# Mutations in an antibody Fv against ribosomal protein uS8

The target is small ribosomal subunit protein uS8 from Methanococcus maripaludis.

Target sequence (residues cited without a prefix): MSLMDPLANALNHVSNCESVGKNVAYLKPASKLIGRVLNVMQDQGYIGNFEYIEDGKAGVYKVDLIGQINKCGAVKPRYAVKNHDFEKFEKRYLPAKGFGLLIVSTPKGLMTHDEARNAGVGGRLISYIY

Starting Fv (heavy chain H: and light chain L:, each numbered sequentially): VH: QVQLQESGPGLVKPSETLSLTCTVSGFSEDNYYDHWVRQAPGKGLEWLGVIAGASSTTYNTPFTSRLTISVDTSKNQFSLKLSSVTAADTAVYYCARLERFFNVHWGQGTLVTVSS VL: EIVLTQSPDFQSVTPKEKVTITCRASQSIGRFLHWYQQKPDQSPKLLIKHATTLESGIPSRFSGSGSGTDFTLTINSLEAEDAATYYCQQFLSYPWTFGQGTKLEIK

Predicted complex (target, then binder):
């Protein structure tokens, strides 16, 4: 695990929990960025409910897993990508055309690469899920 | 196509343990969660619990002390045990498998009657 | 736990008419809702998954809509075979829960 990358650690933990058949994952430390990534994953149907749990530190996310993730992880480095350049990264990080998603940080917030393409915006790649 | 079939005794005496097995046949993906649901006569559906992998379980709150869900991968089976049954546990019991892309497969259901 | 309330509990409908069944969640569940059809002595049959996606093999007269707390199942032109009980089910949060059911009869 990287020493200084909470998002990568959180997503690797989610991926590992799914692969061994856990129905709950606990992600610590929590952060606003991790929470926003989890929101996109939930909106897209990859995870169920998640909640923030105060632990006297940065907090913990309790995430309900529903068996919908094959793999997820952080994109490193966070490549800056124009709205017409997403296909290159789809091929790099996703197993097939039209399968899975990339999460993109844009001026309008985090969204999927398809949403960014349709909105005509680029941004920085944050993570992948499939 | 994945197919599920419940089996077990149709009659169980009060205070004893209700035991059911769901046999899974056909091709299934590696990523799935297995569920038990029941339906009392004339009533709605009640979720009992889920097992993921070999032993990761979550049970509906009223059943946490009486319910055990387990897996036998060598037989492609998963099982339900409900201890200390009463007449209130009389129901049709369904097994179900949830796969990726929200694909769900139900068994046909088996009636279990709790009676002296 | 998340409570799902269906409306109506019962409806008698003329063939070929449009039927609308609603499901309201006690808190937002996003799109984490399935619709099932159940005929007497049969297991539930998935109709609509993830609020809006029609399950393979289900007639196109069925459709689902909604997100958040308010969801609708629509049958555009009722067929006699559609007489059944319909359930919504949330799968956002354990324990998973079902609505109380809507029984649909043909006049």
């Amino acid at each position: 695990m990287s020493l200084m990358d909470p998002l990568a650690n959180a997503l690797n933990h989610v991926s590992n929990c799914e692969s061994v058949g856990k129905n709950v994952a606990y992600l610590k430390p929590a952060s606003k960025l991790i929470g926003r990534v989890l929101n996109v994953m939930q909106d897209q149907g990859y995870i169920g409910n998640f909640e923030y749990i105060e632990d006297g530190k940065a907090g913990v996310y309790k995430v309900d897993l529903i068996g919908q993730i094959n793999k997820c992880g952080a994109v490193k480095p966070r490549y800056a990508v124009k709205n017409h350049d997403f296909e290159k990264f789809e091929k790099r990080y996703l197993p097939a055309k039209g399968f899975g998603l990339l999460i993109v940080s844009t001026p309008k917030g985090l969204m999927t690469h398809d949403e960014a393409r349709n909105a005509g915006v680029g941004g920085r790649l944050i993570s992948y899920i499939y | 196509q994945v197919q599920l079939q419940e089996s077990g005794p149709g009659l169980v005496k009060p205070s004893e343990t209700l035991s059911l097995t769901c046999t899974v046949s056909g091709f299934s993906e590696d990523n799935y969660y297995d569920h038990w649901v029941r339906q009392a006569p004339g009533k709605g559906l009640e979720w009992l619990g889920v097992i993921a992998g070999a032993s990761s379980t979550t049970y509906n709150t009223p059943f946490t002390s009486r319910l055990t869900i387990s897996v036998d991968t060598s037989k492609n089976q998963f099982s339900l045990k409900l201890s200390s049954v009463t007449a209130a546990d009389t129901a049709v019991y369904y097994c179900a498998r949830l796969e990726r892309f929200f694909n769900v497969h139900w068994g046909q259901g088996t009636l279990v009657t709790v009676s002296s | 736990e998340i409570v799902l309330t269906q409306s109506p509990d019962f409806q008698s409908v003329t063939p070929k008419e449009k039927v609308t069944i609603t499901c309201r969640a006690s808190q937002s569940i996003g799109r984490f809702l399935h619709w099932y059809q159940q005929k007497p002595d049969q297991s539930p049959k998935l109709l609509i998954k993830h609020a809006t996606t029609l399950e393979s093999g289900i007639p196109s007269r069925f459709s689902g809509s909604g997100s958040g707390t308010d969801f609708t199942l629509t049958i555009n032109s009722l067929e006699a075979e559609d007489a059944a009980t319909y359930y919504c089910q949330q799968f956002l949060s354990y324990p998973w829960t079902f609505g109380q059911g809507t029984k649909l009869e043909i006049k």

All structures and binding outcomes are computed, and none has been checked by experiment.

## H:Ala54Ser and H:Thr58His

With serine in place of H:Ala54 and histidine in place of H:Thr58, both in CDR-H2, predicted affinity probably falls. H:Ala54 has no stable contact, whereas H:Thr58 hydrogen-bonds to Asn23. A bulkier histidine could disturb that bond, but the variant cannot be placed reliably on the target. The starting Fv remains the parent sequence.

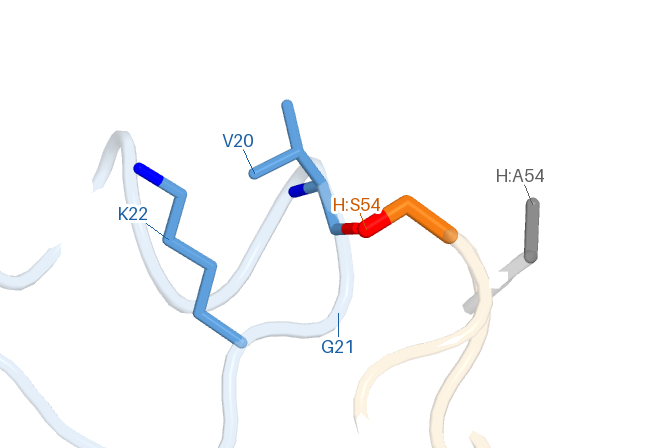
Serine (orange) in place of H:Ala54 (gray), with target residues Val20, Gly21 and Lys22 in blue. These views use one predicted model apiece and draw its polar contacts as dashes; the description keeps to bonds found in a majority of the models.

## H:Asn31Gln and H:Phe101Ile

A variant with glutamine in place of H:Asn31 and isoleucine in place of H:Phe101 is predicted to bind far worse and is dropped. In CDR-H1, H:Asn31 hydrogen-bonds to the Ile69 backbone; in CDR-H3, H:Phe101 rests against Phe99 and bonds to Gln68 through its main chain. The new complex is too uncertain to show which site suffers.

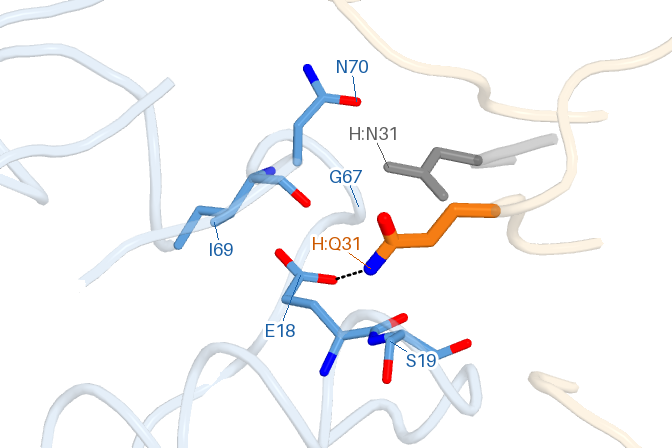
Glutamine in place of H:Asn31, with Gly67, Ile69 and Asn70.

## H:Ser56Lys, H:Phe102Leu and L:Leu92Gln

Predicted affinity falls sharply with lysine in place of H:Ser56, leucine in place of H:Phe102 and glutamine in place of L:Leu92, so none is kept. The original residues lie against Lys22, against Gly45 and Gln68, and against Gln42, Gly48 and Asn49, respectively. Repulsion from Lys22 or lost nonpolar packing could contribute, although no dependable structure emerges.

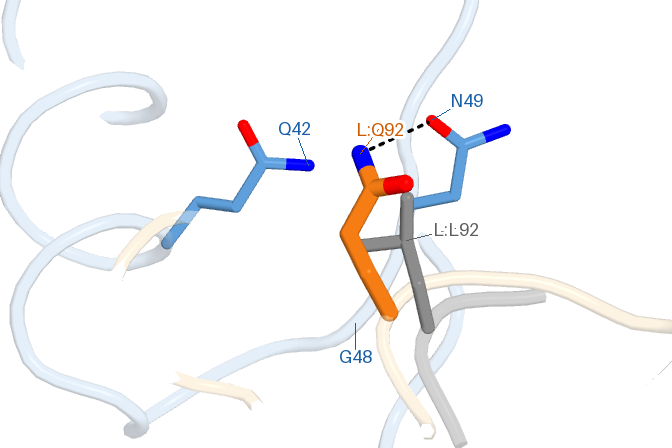
Glutamine in place of L:Leu92, with Gln42, Gly48 and Asn49.

## H:Tyr33Thr and L:Phe32Thr

Threonine in place of both H:Tyr33 and L:Phe32 scores far below the parent sequence. H:Tyr33, in CDR-H1, hydrogen-bonds to Glu18 and the Lys22 backbone and covers Asn23 and Leu65 through Gly67. L:Phe32, in CDR-L1, covers Gln42, Gly45, Ile47 and Gly48. Threonine may be too short for these surfaces, but the binding geometry is unresolved. Both mutations are discarded.

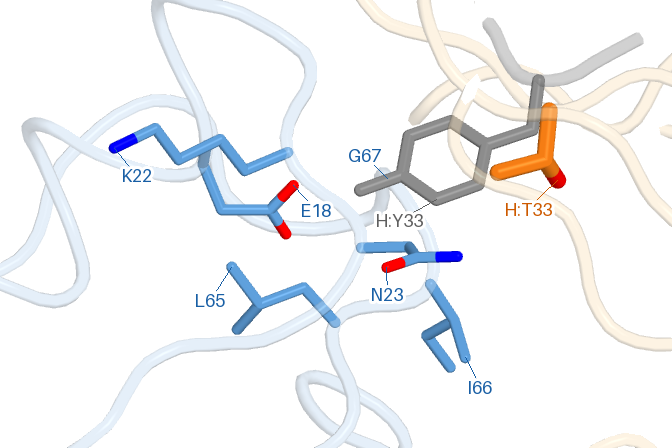
Threonine in place of H:Tyr33, with Glu18, Lys22 and Ile66.

## H:Asn31Phe and H:Ser56Leu

Phenylalanine in place of H:Asn31, together with leucine in place of H:Ser56, is expected to reduce affinity greatly. The original side chains hydrogen-bond to the backbones of Ile69 and Asn23, respectively. Neither hydrophobic replacement can do so, a plausible cause that the uncertain model cannot confirm. The parent sequence stands.

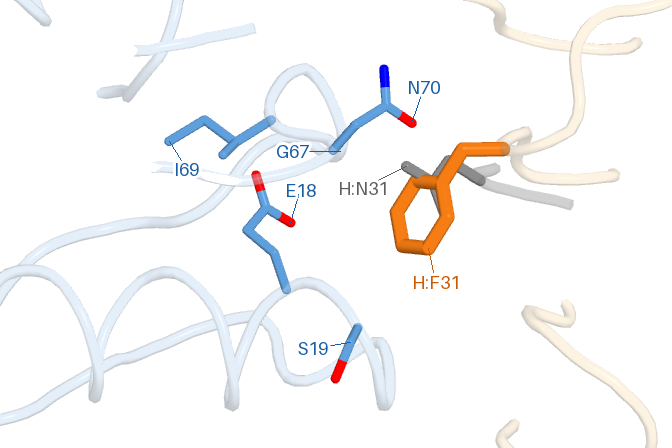
Phenylalanine in place of H:Asn31, with Glu18, Gly67 and Ile69.

## L:Tyr94Leu

With leucine in place of L:Tyr94 in CDR-L3, the Fv is expected to be a weaker binder. Tyrosine contacts Asp64 and hydrogen-bonds to the Leu65 backbone. Although the variant has no trustworthy orientation, this single mutation suggests that the ring, its hydroxyl or both matter. Tyrosine stays.

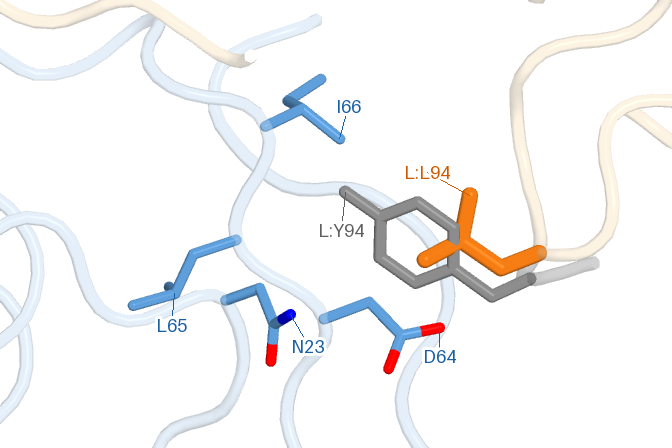
Leucine in place of L:Tyr94, with Asn23, Asp64 and Leu65.

## H:Tyr33Arg

With arginine in place of H:Tyr33, predicted affinity rises sharply. The hydrogen bond to Glu18 becomes a salt bridge, and a hydrogen bond to Asn23 appears. Packing against Leu65 is lost, but the bond to the Lys22 backbone and the contacts with Ile66 and Gly67 survive. Arginine apparently preserves tyrosine's reach while adding a complementary charge and more hydrogen-bond donors. This variant becomes the parent sequence.

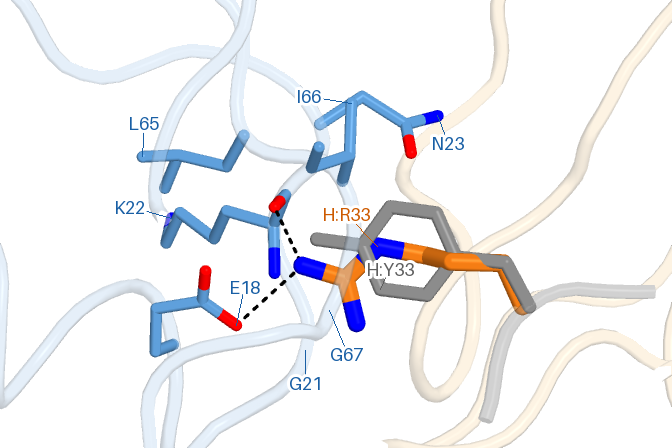
Arginine in place of H:Tyr33, with Glu18, Lys22, Asn23, Ile66 and Gly67.

## H:Val50Gln and H:Ser56Asn

Glutamine in place of H:Val50 and asparagine in place of H:Ser56 leave predicted affinity about level. H:Gln50 hydrogen-bonds to Asn23, which valine only grazes. H:Asn56 gives up serine's bonds with Asn23 and engages the Val20 backbone, while H:Asn31 also changes partners. These polar exchanges seem to cancel, and neither mutation is retained.

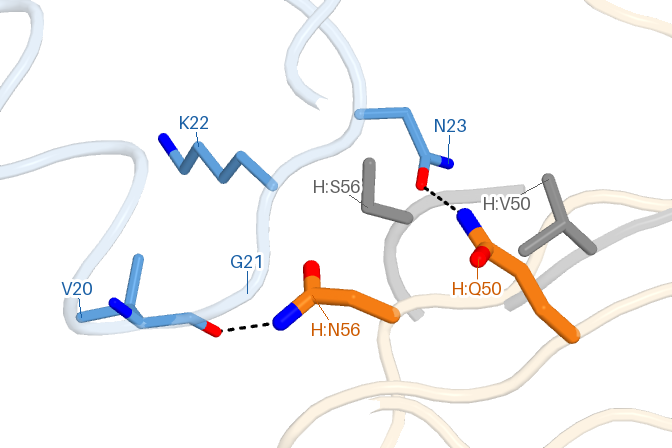
Asparagine in place of H:Ser56 and glutamine in place of H:Val50, with Val20 through Asn23.

## H:Phe101Arg

The variant with arginine in place of H:Phe101 is predicted to bind worse and is set aside. Both residues touch Phe99 and bond to Gln68 through the main chain. Elsewhere, H:Asn31 trades a bond to the Gly67 backbone for one to Glu18, and H:Arg100 reaches the Ile69 backbone. These contacts do not clearly explain the decline, though an aromatic ring may suit Phe99 better.

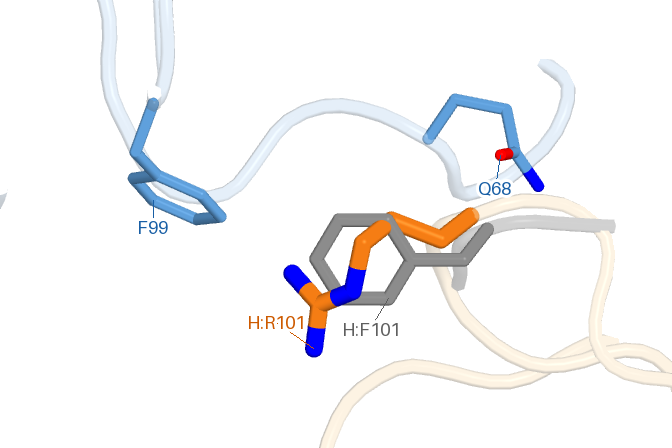
Arginine in place of H:Phe101, with Gln68 and Phe99.

## L:Phe32Tyr

Tyrosine in place of L:Phe32 scores about the same as the parent sequence. The added hydroxyl bonds to the backbones of Gln42 and Ile47, while contact with Gly48 disappears. The new bonds may only repay the cost of stripping water from the hydroxyl. The mutation is not carried forward.

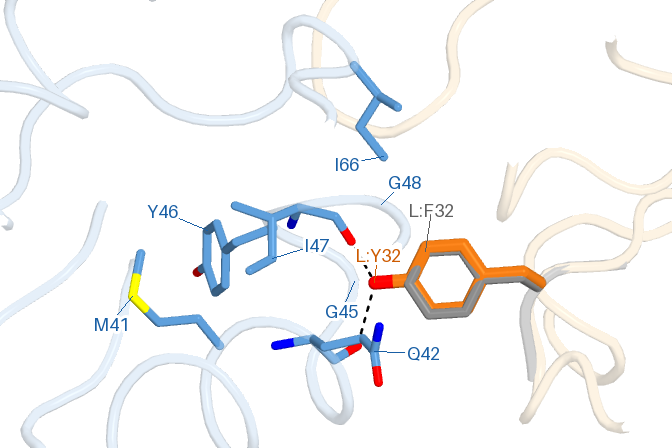
Tyrosine in place of L:Phe32, with Gln42, Gly45, Ile47 and Gly48.

## H:Ala52Tyr and H:Ser56His

An Fv with tyrosine in place of H:Ala52 and histidine in place of H:Ser56 is expected to be a much weaker binder. The small original residues bring CDR-H2 close to the target loop from Gly21 to Asn23. Rings could crowd this approach, though their contacts cannot be assigned with confidence. The pair is rejected.

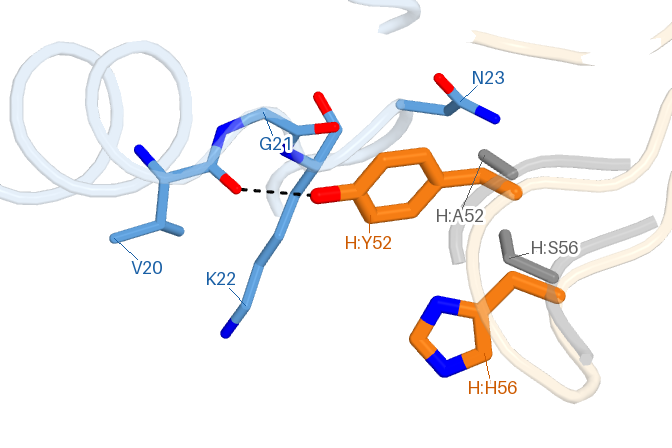
Tyrosine in place of H:Ala52 and histidine in place of H:Ser56, with Val20 through Asn23 and the old binder superimposed on the new pose.

## H:Asp30Thr and H:Ser56Asp

Threonine in place of H:Asp30, combined with aspartate in place of H:Ser56, is expected to enhance affinity. Neither H:Asp30 nor H:Thr30 touches the target consistently. H:Asp56 keeps serine's hydrogen bonds with Asn23 and now packs against that residue as well as Lys22. A negative charge near Lys22 may help, but no salt bridge is modeled and the mutations are not tested separately. Both enter the parent sequence.

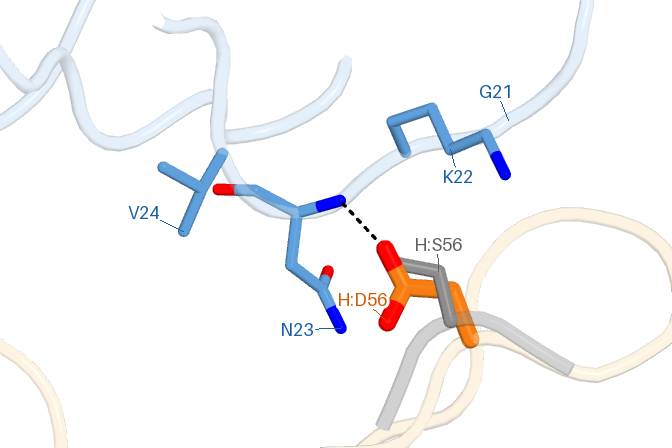
Aspartate in place of H:Ser56, with Gly21 through Val24.

## H:Arg33Gln, H:Asp56Ser and L:Phe32Leu

Predicted affinity holds roughly steady with glutamine in place of H:Arg33, serine in place of H:Asp56 and leucine in place of L:Phe32. H:Gln33 lacks the Glu18 salt bridge but bonds to Asn23 and the Leu65 backbone. H:Ser56 gains a bond to Asn23 as H:Thr58 loses its own. L:Leu32 touches Gln42 and Asp43, and L:Arg31 forms a salt bridge with Asp43. Such gains may offset the losses, suggesting that the Glu18 bridge is replaceable. The parent sequence is unchanged.

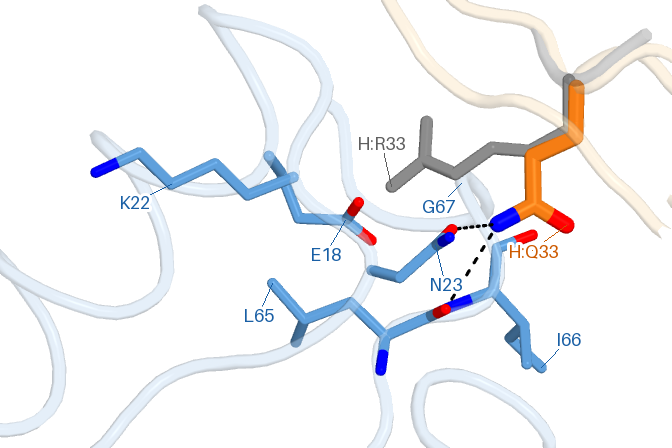
Glutamine in place of H:Arg33, with Glu18, Asn23, Leu65 and Ile66.

## H:Gly53Lys and H:Phe102Leu

With lysine in place of H:Gly53 and leucine in place of H:Phe102, the variant is predicted to bind about equally well. Lysine settles against Val20 and Gly21, which glycine scarcely reaches, and bonds to the Ser19 backbone. Leucine keeps the Gln68 contacts but loses Gly45, and H:Ala52 no longer touches Gly21 or Lys22. The changes appear to balance, and neither mutation is adopted.

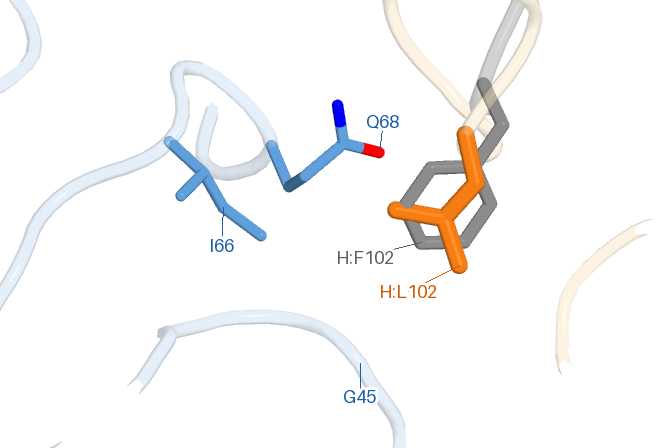
Leucine in place of H:Phe102, with Gly45, Ile66 and Gln68.

## H:Phe101Arg, L:Phe32Gln and L:Leu92Tyr

The combination of arginine in place of H:Phe101, glutamine in place of L:Phe32 and tyrosine in place of L:Leu92 scores above the parent sequence. H:Arg101 retains the Gln68 and Phe99 contacts. L:Gln32 exchanges broad aromatic packing for hydrogen bonds to the Gln42 and Ile47 backbones. L:Tyr92 leaves Gln42 and Gly48 but keeps the backbone pairing with Asn49 and adds a bond to its side chain. L:His50 also gains contact with Gly45.

Because arginine alone lowers predicted affinity in an earlier background, the gain likely comes from the light chain, whose new polar groups suit exposed backbone and amide atoms. All three mutations are carried forward.

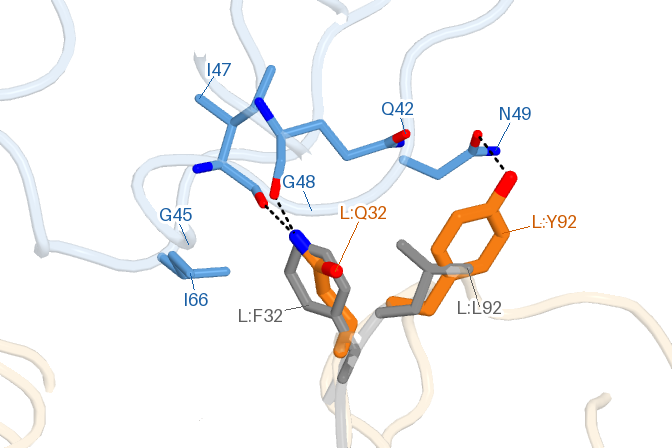
Glutamine in place of L:Phe32 and tyrosine in place of L:Leu92, with Gln42, Ile47 and Asn49.

## H:Ala52Ser

Serine in place of H:Ala52 is expected to reduce affinity. It gains a hydrogen bond to the Gly21 backbone, but both it and H:Asp56 lose contact with Lys22. H:Asn31 also shifts from Gly67 and Ile69 to the Glu18 and Ser19 backbones. Accommodating the hydroxyl seems to cost more than the bond returns, and alanine stays.

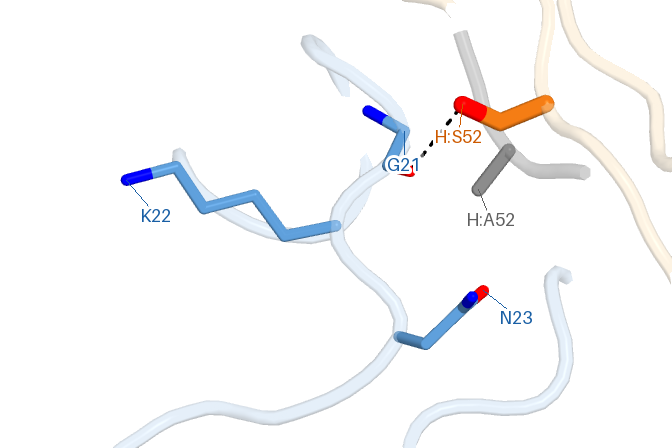
Serine in place of H:Ala52, with Gly21, Lys22 and Asn23.

## H:Arg101Gly

Glycine in place of H:Arg101 leaves predicted affinity essentially unchanged. The main-chain bond to Gln68 persists, while the Phe99 contact disappears. Elsewhere, H:Arg100 loses its bond to Asn70 and L:Arg31 gains a salt bridge with Asp43. The H:Arg101 side chain therefore appears to add little overall, although it remains in the parent sequence.

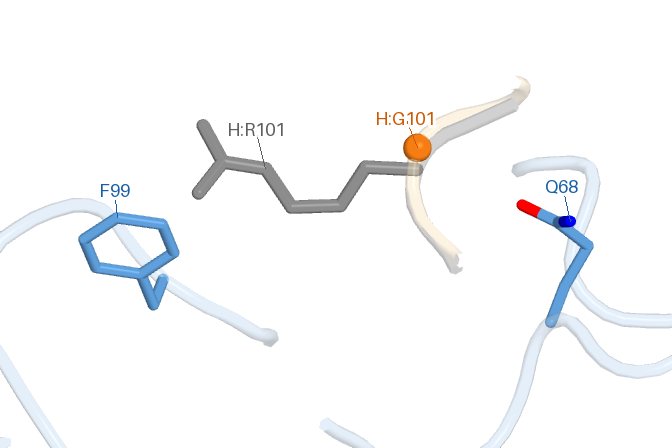
Glycine in place of H:Arg101, with Gln68 and Phe99.

## L:Gln32Phe and L:Tyr92Leu

With phenylalanine in place of L:Gln32 and leucine in place of L:Tyr92, predicted affinity falls. Nonpolar packing returns, but the side-chain hydrogen bonds from these positions vanish. L:His50 also loses Asp43 and Gly45, and L:Tyr94 loses Asp64. This reversal supports the value of glutamine and tyrosine as a pair without separating their contributions, and both stay.

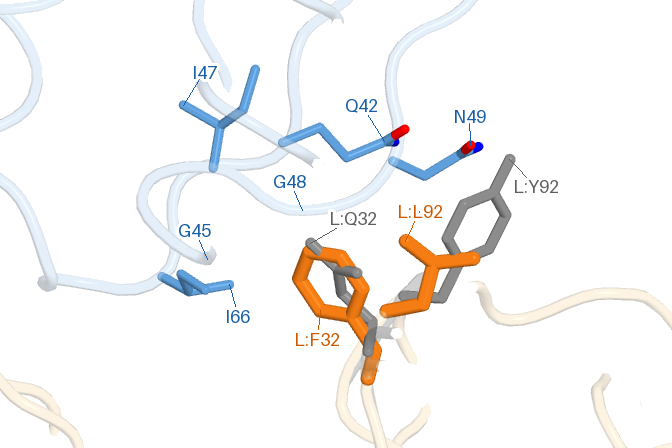
Phenylalanine in place of L:Gln32 and leucine in place of L:Tyr92, with Gln42, Gly45, Ile47 and Asn49.

## H:Ala52Tyr and H:Leu98Phe

A variant with tyrosine in place of H:Ala52 and phenylalanine in place of H:Leu98 is predicted to bind far worse and is discarded. H:Tyr52 meets Val20 and Gly21 but misses Lys22. In CDR-H3, H:Phe98 lacks even leucine's marginal contact with Ile66 and Gln68. H:Asn31, H:Arg100 and L:Tyr94 also lose contacts, suggesting that added bulk at either site shifts the wider interface.

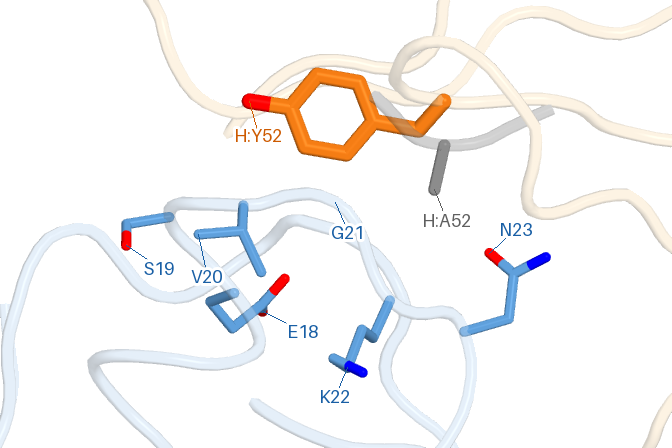
Tyrosine in place of H:Ala52, with Val20, Gly21 and Lys22.

## Final design and target preferences

The best design has threonine in place of H:Asp30, arginine in place of H:Tyr33 and H:Phe101, aspartate in place of H:Ser56, glutamine in place of L:Phe32 and tyrosine in place of L:Leu92. It is predicted to bind far better than the starting Fv, with a confidently modeled interface.

Final sequence: VH: QVQLQESGPGLVKPSETLSLTCTVSGFSETNYRDHWVRQAPGKGLEWLGVIAGASDTTYNTPFTSRLTISVDTSKNQFSLKLSSVTAADTAVYYCARLERRFNVHWGQGTLVTVSS VL: EIVLTQSPDFQSVTPKEKVTITCRASQSIGRQLHWYQQKPDQSPKLLIKHATTLESGIPSRFSGSGSGTDFTLTINSLEAEDAATYYCQQFYSYPWTFGQGTKLEIK

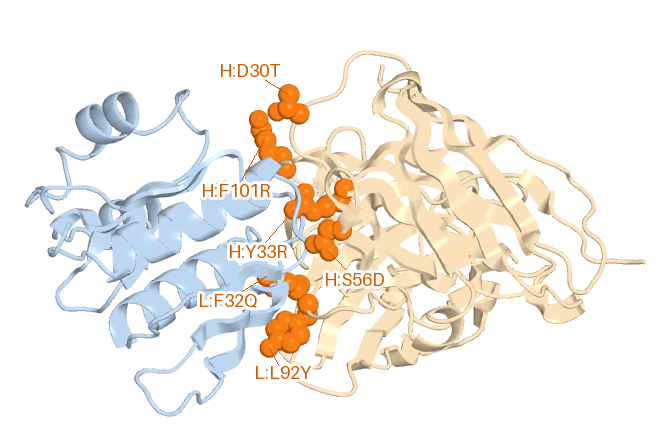
The final complex, with the target in pale blue, the Fv in pale orange and side chains that differ from the start as orange spheres.

In the heavy chain, the predictions favor a long hydrogen-bond donor facing Glu18 and the nearby loops, with H:Arg33 the best-supported choice. Along Gly21 to Asn23, they favor small, nonpolar H:Ala52 and compact polar residues such as H:Asp56 and H:Thr58. CDR-H3 holds Gln68 largely through the main chain of H:Glu99, H:Arg101 and H:Phe102, which may explain its tolerance of some side-chain changes.

In the light chain, the predictions favor L:Gln32 and L:Tyr92 together, hydrogen-bonding to Gln42, Ile47 and Asn49, and the ring and hydroxyl of L:Tyr94 beside Asp64 and Leu65.

They disfavor serine in place of H:Ala52, leucine in place of L:Tyr94 and, on its own, arginine in place of H:Phe101. Evidence from combined mutations also argues against bulky replacements for H:Asn31, H:Ala52 or H:Asp56, and against shortening both H:Arg33 and L:Gln32 to threonine. An added hydrogen bond is not enough to raise predicted affinity, particularly when neighboring contacts are lost in exchange.